# Designing a minibinder for an archaeal ArsR family regulator

How can two helices cover a surface that mixes greasy side chains with acidic ones? This site on an ArsR family transcriptional regulator from a Nitrososphaeria archaeon has leucine-rich helices, scattered carboxylates and an acidic loop carrying a tryptophan. Burying hydrocarbon is generally favorable, while taking water away from a charge has a cost.

Target sequence: MEGWAIRRDLVLVALLEGPKTLSELSRVTGLSRSELEATLLSLKVAGLVLEQEARGLIRRKTVYSLTEQGRKEAKEARSRIERIAQEVTQKVEQGDDEGLEELLTAYALFLPLLMHLHLLDVALLQQLGDINDWAPEGEESGDELEDTWI

Starting binder: SEEEEEEEEVEEEMRRLRRLFFSRARVFLRIYRFIVRQGREEGASPAYTENLLSQLFSLFRRFVEKIESAMERVRRRLQ

Co-folded model of the target and the binder:
Amino acid sequence: MEGWAIRRDLVLVALLEGPKTLSELSRVTGLSRSELEATLLSLKVAGLVLEQEARGLIRRKTVYSLTEQGRKEAKEARSRIERIAQEVTQKVEQGDDEGLEELLTAYALFLPLLMHLHLLDVALLQQLGDINDWAPEGEESGDELEDTWI
Amino acid sequence: SEEEEEEEEVEEEMRRLRRLFFSRARVFLRIYRFIVRQGREEGASPAYTENLLSQLFSLFRRFVEKIESAMERVRRRLQ
């Protein structure tokens, strides 16, 4: 997967949580300001992201949010990221240390977002007994996994 | 006897939890080493590396808390 495609997926999925400033996006995705600015410009040109300026009491605040088309693309990106987390989980369960190393190397740019979304929690905290103590079973949140999880 | 069976079940579950702890500690160490190595080889900023390690440590602490809680619940079956 090409670096620009990875950065696109990271930003789209981060924005599924709601509008974010550049600083918030940098914290969630691990991308530098320059990488984010280039990625956001591309996404704006593609019609996937909106830039809005909100006035605060002291200074203006720029936030980015998904368009309807951007939300559709972000959900596809989220599915790709969830599959990466499932691969990590499998390697941990199998005790496949070499395979885990290969996955971490191949998907290194996703690591900040995987940790932010708690997708590694499943891989590392499972098998402690009743897994329902911390993982949703579908009825506990009451919201759809798509929206609640995001 | 029922008491002897419960003691054996507790011992077996404690062994399982200890094995799980060391298995996951090994995985945490591998991820830790990966983050540090990537930071040195790819020129990641210290802030980027610190943020990832902070999140990894937080996750490891949650794991330890859960394993300790599970061990305590198992121990109480003999009381």
């Amino acid at each position: 997967m090409e670096g620009w495609a990875i950065r696109r997926d990271l930003v789209l999925v981060a924005l599924l949580e709601g509008p974010k400033t550049l600083s918030e996006l940098s914290r969630v995705t691990g991308l530098s300001r320059s990488e984010l600015e280039a990625t956001l410009l591309s996404l704006k040109v593609a019609g996937l992201v909106l830039e809005q300026e909100a006035r605060g009491l002291i200074r203006r605040k720029t936030v980015y949010s998904l368009t309807e088309q951007g939300r559709k693309e972000a959900k596809e990106a989220r599915s790709r990221i969830e599959r990466i987390a499932q691969e990590v989980t499998q390697k941990v369960e199998q005790g496949d240390d070499e395979g885990l190393e290969e996955l971490l190397t191949a998907y290194a740019l996703f690591l900040p977002l995987l940790m932010h979304l708690h997708l590694l929690d499943v891989a590392l905290l499972q098998q402690l007994g009743d897994i329902n103590d911390w993982a949703p079973e579908g009825e506990e949140s009451g919201d759809e996994l798509e929206d609640t999880w995001i | 006897s029922e008491e002897e069976e419960e003691e054996e079940e507790v011992e077996e579950e404690m062994r399982r939890l200890r094995r799980l702890f060391f298995s996951r500690a090994r995985v945490f160490l591998r991820i830790y080493r990966f983050i540090v190595r990537q930071g040195r080889e790819e020129g990641a900023s210290p802030a980027y590396t610190e943020n990832l390690l902070s999140q990894l440590f937080s996750l490891f602490r949650r794991f330890v808390e859960k394993i300790e809680s599970a061990m305590e619940r198992v121990r109480r079956r003999l009381q």

Every structure and binding outcome here is computed, and none comes from a measurement. Each mutant is made from the template, the best design so far, and compared with it.

## Mutant 1: Ile49 and Lys73

Q: In the computational model, do isoleucine in place of Thr49 and lysine in place of Arg73 tighten or loosen the complex?

A: They tighten the modelled complex, and both enter the template. On the binder's second helix, Lys73 reaches target Ile131, whereas arginine had no lasting partner. Position 49 has none before or after. Binder Glu13 and Val74 also meet target Trp134, so broader coverage may help, though neither edit is isolated.

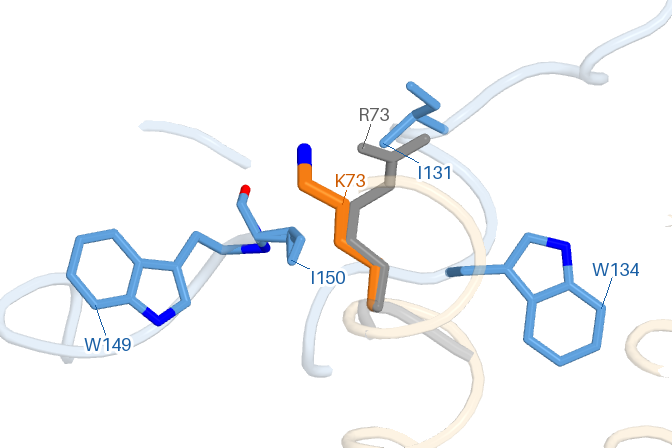
Lysine (orange) in place of Arg73 (gray, overlaid on the new pose), with target residues including Ile131 and Trp134 in blue. Each close-up shows one of several predicted models, with close polar atoms joined by dashes; the description keeps to bonds found in a majority of the models.

## Mutant 2: Arg48 and Ala72

Q: So if I introduce arginine in place of Tyr48 and alanine in place of Glu72, does predicted binding go down?

A: Yes, it drops, and the template stays. Binder Tyr48 rests against target Gly30 and Pro112. Arginine hydrogen-bonds to the glycine backbone but leaves the proline, and binder Leu52 loses target Leu111. Position 72 has no regular partner either way, making the missing ring the likelier cause.

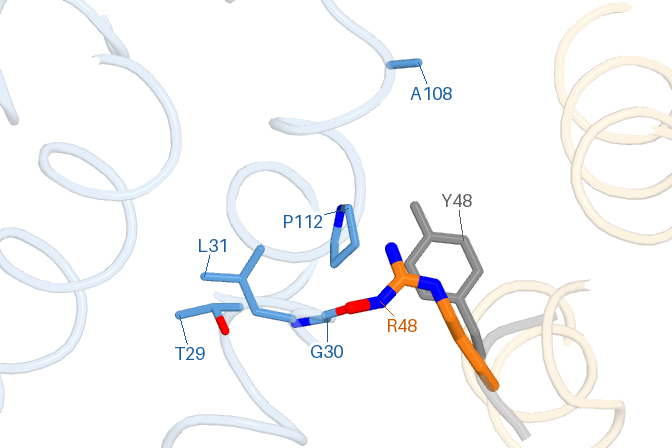
Arginine in place of Tyr48, with target Gly30 and Pro112.

## Mutant 3: Val34 and Tyr77

Q: If you try valine in place of Phe34 and tyrosine in place of Arg77, what do you anticipate for binding?

A: A predicted improvement, and both are carried forward. On the first helix, Phe34 spans target Leu104, Thr105, Ala108 and Leu111, while valine touches only Glu101 and Leu104. Tyr77 keeps arginine's contact with target Trp134 and adds Ala135, Pro136 and Glu139. The binder shifts, perhaps because a smaller residue 34 lets it settle differently, but either edit could be responsible.

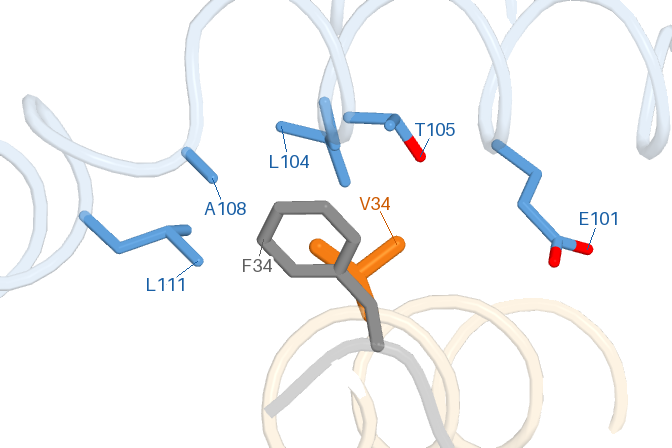
Valine in place of Phe34, with target Glu101, Leu104 and Ala108.

## Mutant 4: Trp30 and Ala55

Q: Quick check on tryptophan in place of Arg30 and alanine in place of Gln55: gain, loss, or wash?

A: A predicted loss, so neither is kept. Trp30 still lies against target Asp97 and Glu101 but lacks arginine's salt bridge to the latter. Ala55, like glutamine, touches target Met115. The bulky ring may fit poorly between the acids, or shortening residue 55 may cost packing.

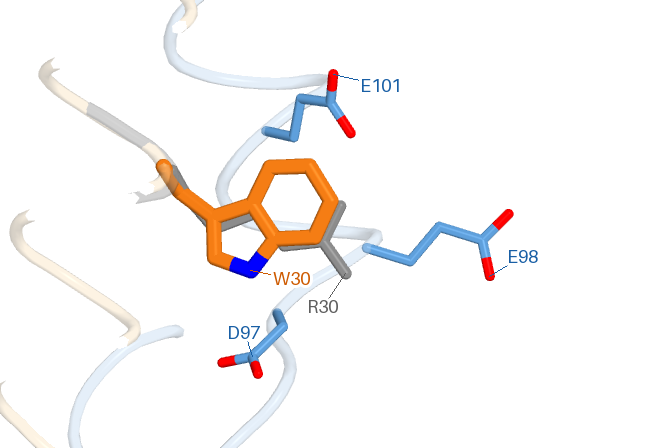
Tryptophan in place of Arg30, with target Asp97 and Glu101.

## Mutant 5: Val6 and Ile30

Q: Do valine in place of Glu6 and isoleucine in place of Arg30 tighten or loosen the modelled complex?

A: They tighten it, and both join the template. Val6 retains target Pro136 while removing a negative charge near target Glu139. Ile30 gives up the salt bridge to target Glu101 but still touches it and Asp97, and adds Leu100. Less repulsion and better hydrophobic packing are both plausible reasons.

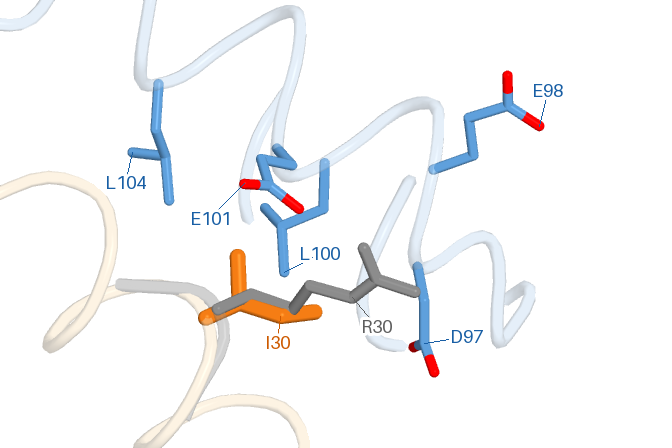
Isoleucine in place of Arg30, with target Asp97, Leu100 and Glu101.

## Mutant 6: Leu34 and Tyr73

Q: If I introduce leucine in place of Val34 and tyrosine in place of Lys73, does computed binding go down?

A: Yes, it falls, and both are discarded. Leu34 keeps target Leu104 and adds Thr105. Tyr73 touches target Ile131 and hydrogen-bonds to the Asn132 backbone, but forfeits lysine's salt bridge to Asp143. Extra bulk at either position may be the trouble.

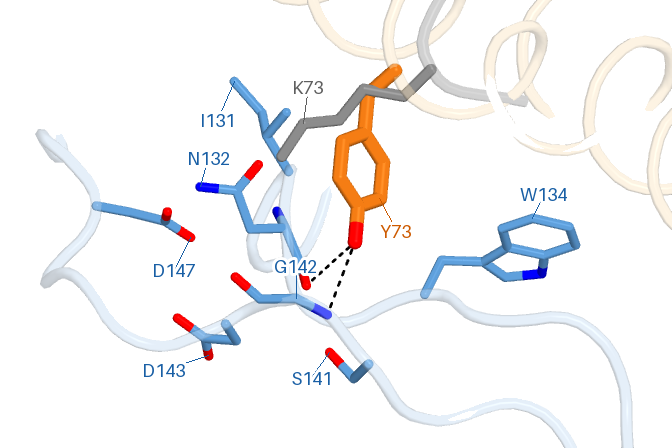
Tyrosine in place of Lys73, with target Ile131, Asn132 and Asp143.

## Mutant 7: Ile28 and Met62

Q: What would you anticipate from isoleucine in place of Phe28 and methionine in place of Arg62?

A: Essentially no change in predicted binding, so the template stands. Ile28 covers target Leu124 as phenylalanine does. Met62 stays against target Leu125 without arginine's salt bridge to Asp121. The bridge from binder Lys73 to target Asp143 also disappears, suggesting that neither charge pair is essential.

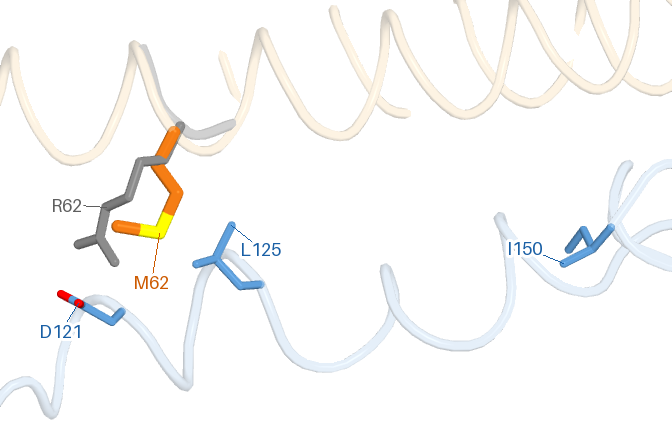
Methionine in place of Arg62, with target Asp121 and Leu125.

## Mutant 8: Arg65 and Arg77

Q: Arginine in place of Glu65 and arginine in place of Tyr77: gain, loss, or wash?

A: A wash in the model, and neither is adopted. Position 65 finds no stable partner with either charge. Arg77 holds target Trp134 but releases Ala135, Pro136 and Glu139. Tyrosine's wider reach over the loop may be worth less than it looks.

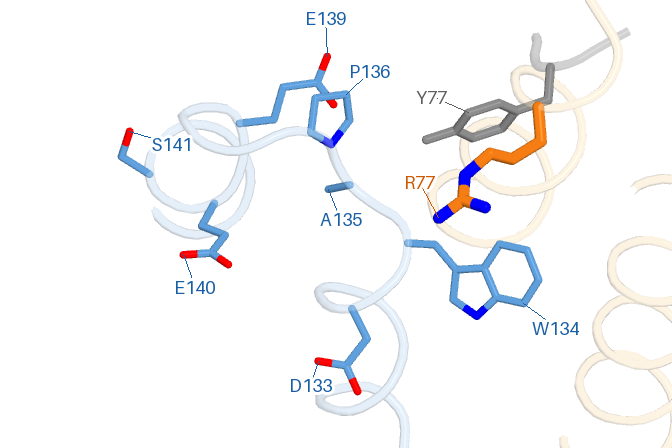
Arginine in place of Tyr77, with target Trp134, Pro136 and Glu139.

## Mutant 9: Met20 and Met26

Q: Do methionine in place of Leu20 and methionine in place of Arg26 tighten or loosen the predicted complex?

A: Neither, and the template remains. Met20 keeps target Leu128 and extends to Ile131, while Met26 only grazes target Asp97, arginine's salt-bridge partner. A gain and a loss may cancel, or both may be unimportant.

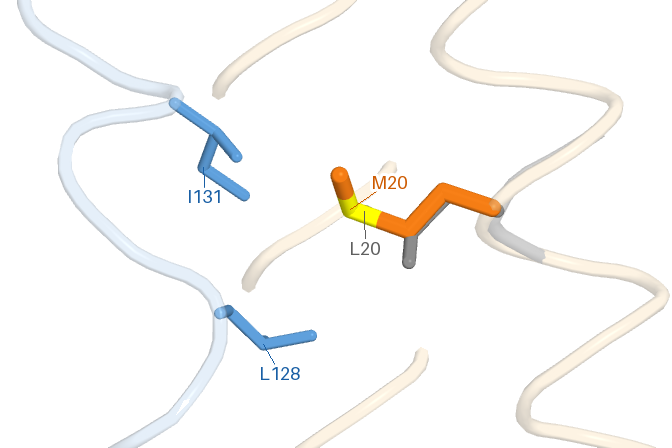
Methionine in place of Leu20, with target Leu128 and Ile131.

## Mutant 10: Arg73 and Arg77

Q: So with arginine in place of Lys73 and arginine in place of Tyr77, does predicted binding go down?

A: No, it holds steady, and the template is retained. Arg73 loses the bridge to target Asp143 and only brushes Asn132, while Arg77 keeps none of tyrosine's loop contacts reliably. The contacts do not explain why this costs so little.

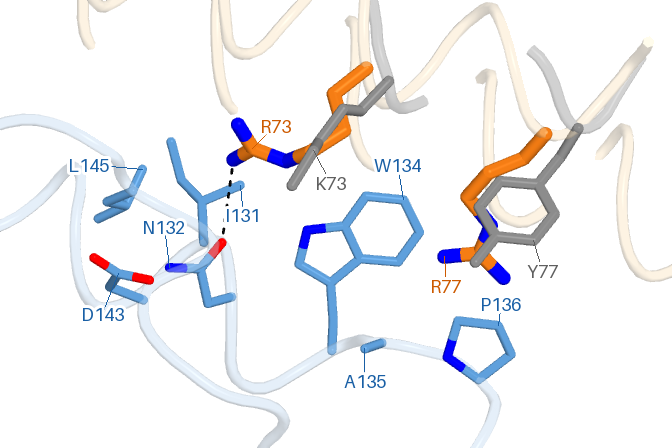
Arginines in place of Lys73 and Tyr77, with target Asn132, Trp134 and Asp143.

## Mutant 11: Val70 and Arg77

Q: If you try valine in place of Ala70 and arginine in place of Tyr77, what should you expect?

A: About the same computed binding, so neither is kept. Ala70 touches target Ile131 and makes a backbone hydrogen bond to Asn132, whereas valine merely skims Leu128. Arg77 lets go of the loop. The binder moves, bringing its Arg16 and Leu20 to target Gln127, which may compensate.

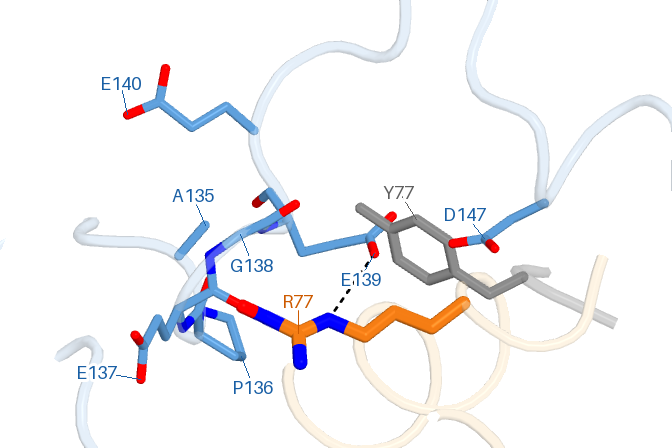
Arginine in place of Tyr77, with target Ala135, Pro136 and Glu139.

## Mutant 12: Asn30 and Tyr73

Q: Quick check on asparagine in place of Ile30 and tyrosine in place of Lys73: gain, loss, or wash?

A: A computed loss, leaving the template as it is. Asn30 hydrogen-bonds to the target's Asp97 backbone and keeps Glu101, but loses Leu100. Tyr73 trades the bridge to target Asp143 for glancing contacts. Lost hydrophobic packing is a reasonable explanation, although Tyr73 now appears in two declines.

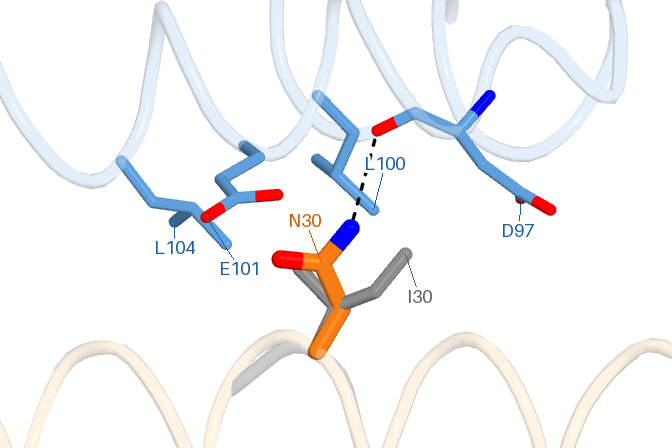
Asparagine in place of Ile30, with target Asp97, Leu100 and Glu101.

## Mutant 13: Ala13 and Glu69

Q: In the model, do alanine in place of Glu13 and glutamate in place of Ser69 tighten or loosen the complex?

A: Neither; predicted binding is level, and the template stays. Ala13 still touches target Trp134, suggesting that this contact needs no carboxylate. Glu69 gives up only serine's faint contact with target Asn132.

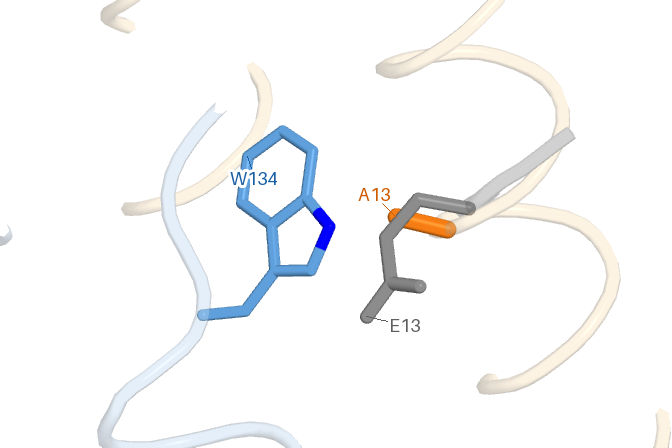
Alanine in place of Glu13, with target Trp134.

## Mutant 14: Gln24 and His62

Q: If I introduce glutamine in place of Arg24 and histidine in place of Arg62, does modelled binding go down?

A: No, it holds steady, and neither is carried forward. Gln24 preserves the hydrogen bond to the target's Leu124 backbone, while its packing moves from Val92 and Leu124 to Gln127. His62 keeps target Leu125 without bridging to Asp121, again suggesting that this charge pair is optional.

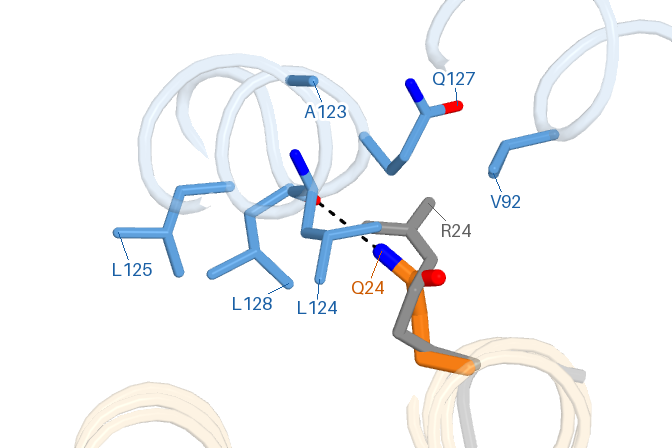
Glutamine in place of Arg24, with target Val92, Leu124 and Gln127.

## Mutant 15: Arg63 and Phe77

Q: What do you anticipate from arginine in place of Phe63 and phenylalanine in place of Tyr77?

A: A decline in predicted binding, so both are dropped. Arg63 hydrogen-bonds to the target's Leu124 backbone but puts a charged side chain against Leu125 and Leu128, where the ring sat. Phe77 keeps tyrosine's target partners except Glu139. Since position 77 tolerates even arginine, charge among the leucines is the likelier cause.

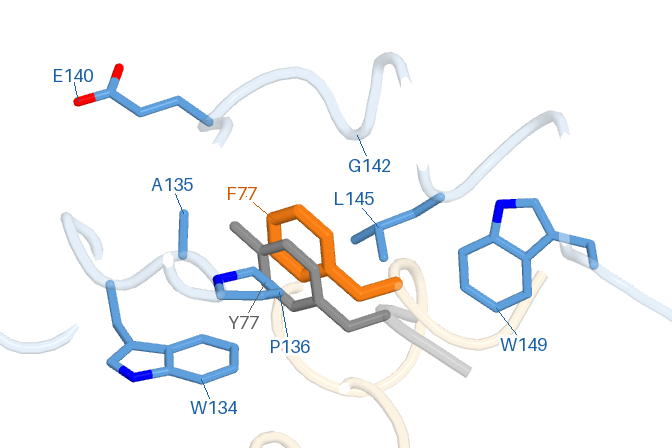
Phenylalanine in place of Tyr77, with target Trp134, Ala135 and Pro136.

## Mutant 16: Val17 and His73

Q: Valine in place of Leu17 and histidine in place of Lys73: gain, loss, or wash?

A: A predicted wash, and the template stands. The shorter Val17 no longer reaches target Ile131. His73 exchanges the bridge to target Asp143 for hydrogen bonds to the Asn132 and Trp134 backbones, which may offset the losses.

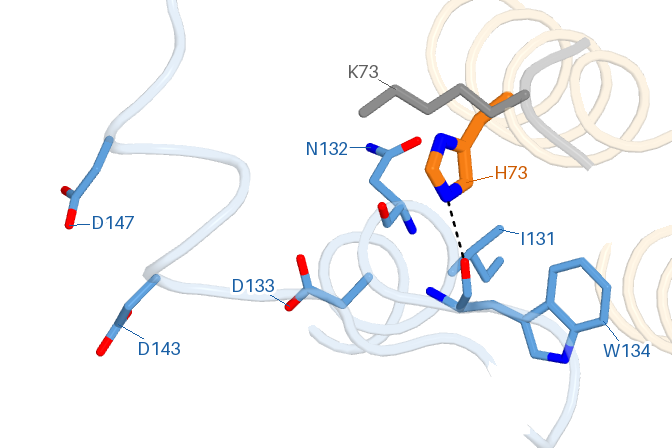
Histidine in place of Lys73, with target Asn132, Trp134 and Asp143.

## What this target wants

The best design is mutant 5, predicted to bind far better than the start. It carries Val6, Ile30, Val34, Ile49, Lys73 and Tyr77.

Final sequence: SEEEEVEEEVEEEMRRLRRLFFSRARVFLIIYRVIVRQGREEGASPAYIENLLSQLFSLFRRFVEKIESAMEKVRRYLQ

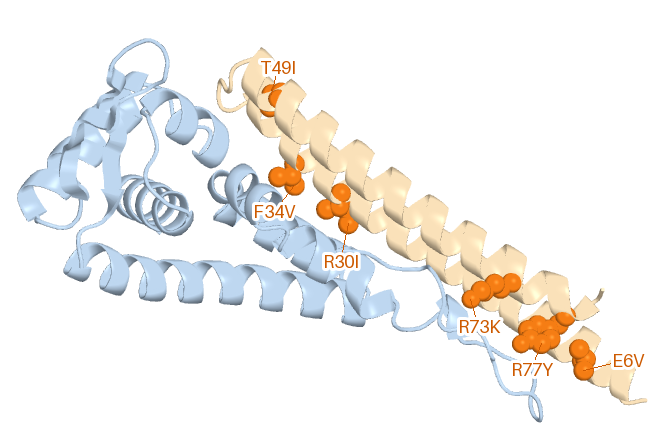
The final complex, with the target pale blue, the binder pale orange and side chains that differ from the start as orange spheres.

The predictions favor a hydrophobic core, with binder Leu20, Phe28, Leu59 and Phe63 covering the target's leucines from Leu120 to Leu128, and binder Tyr48 and Leu52 against target Pro112. They also favor compact, branched side chains at binder positions 30 and 34, facing target Leu100 and Leu104. Because the edits come in pairs, these individual preferences remain inferences.

Along the acidic loop, the favored design has an uncharged residue 6, Val74 against target Trp134, and Lys73 and Tyr77 nearby. Those last two appear replaceable, with arginine tolerated at both and histidine at 73, and the salt bridges from binder positions 26 and 62 look optional too. The predictions argue against charge at 63, arginine at 48, tryptophan or asparagine at 30, added bulk at 34 and tyrosine at 73, even where the edit brings a new hydrogen bond.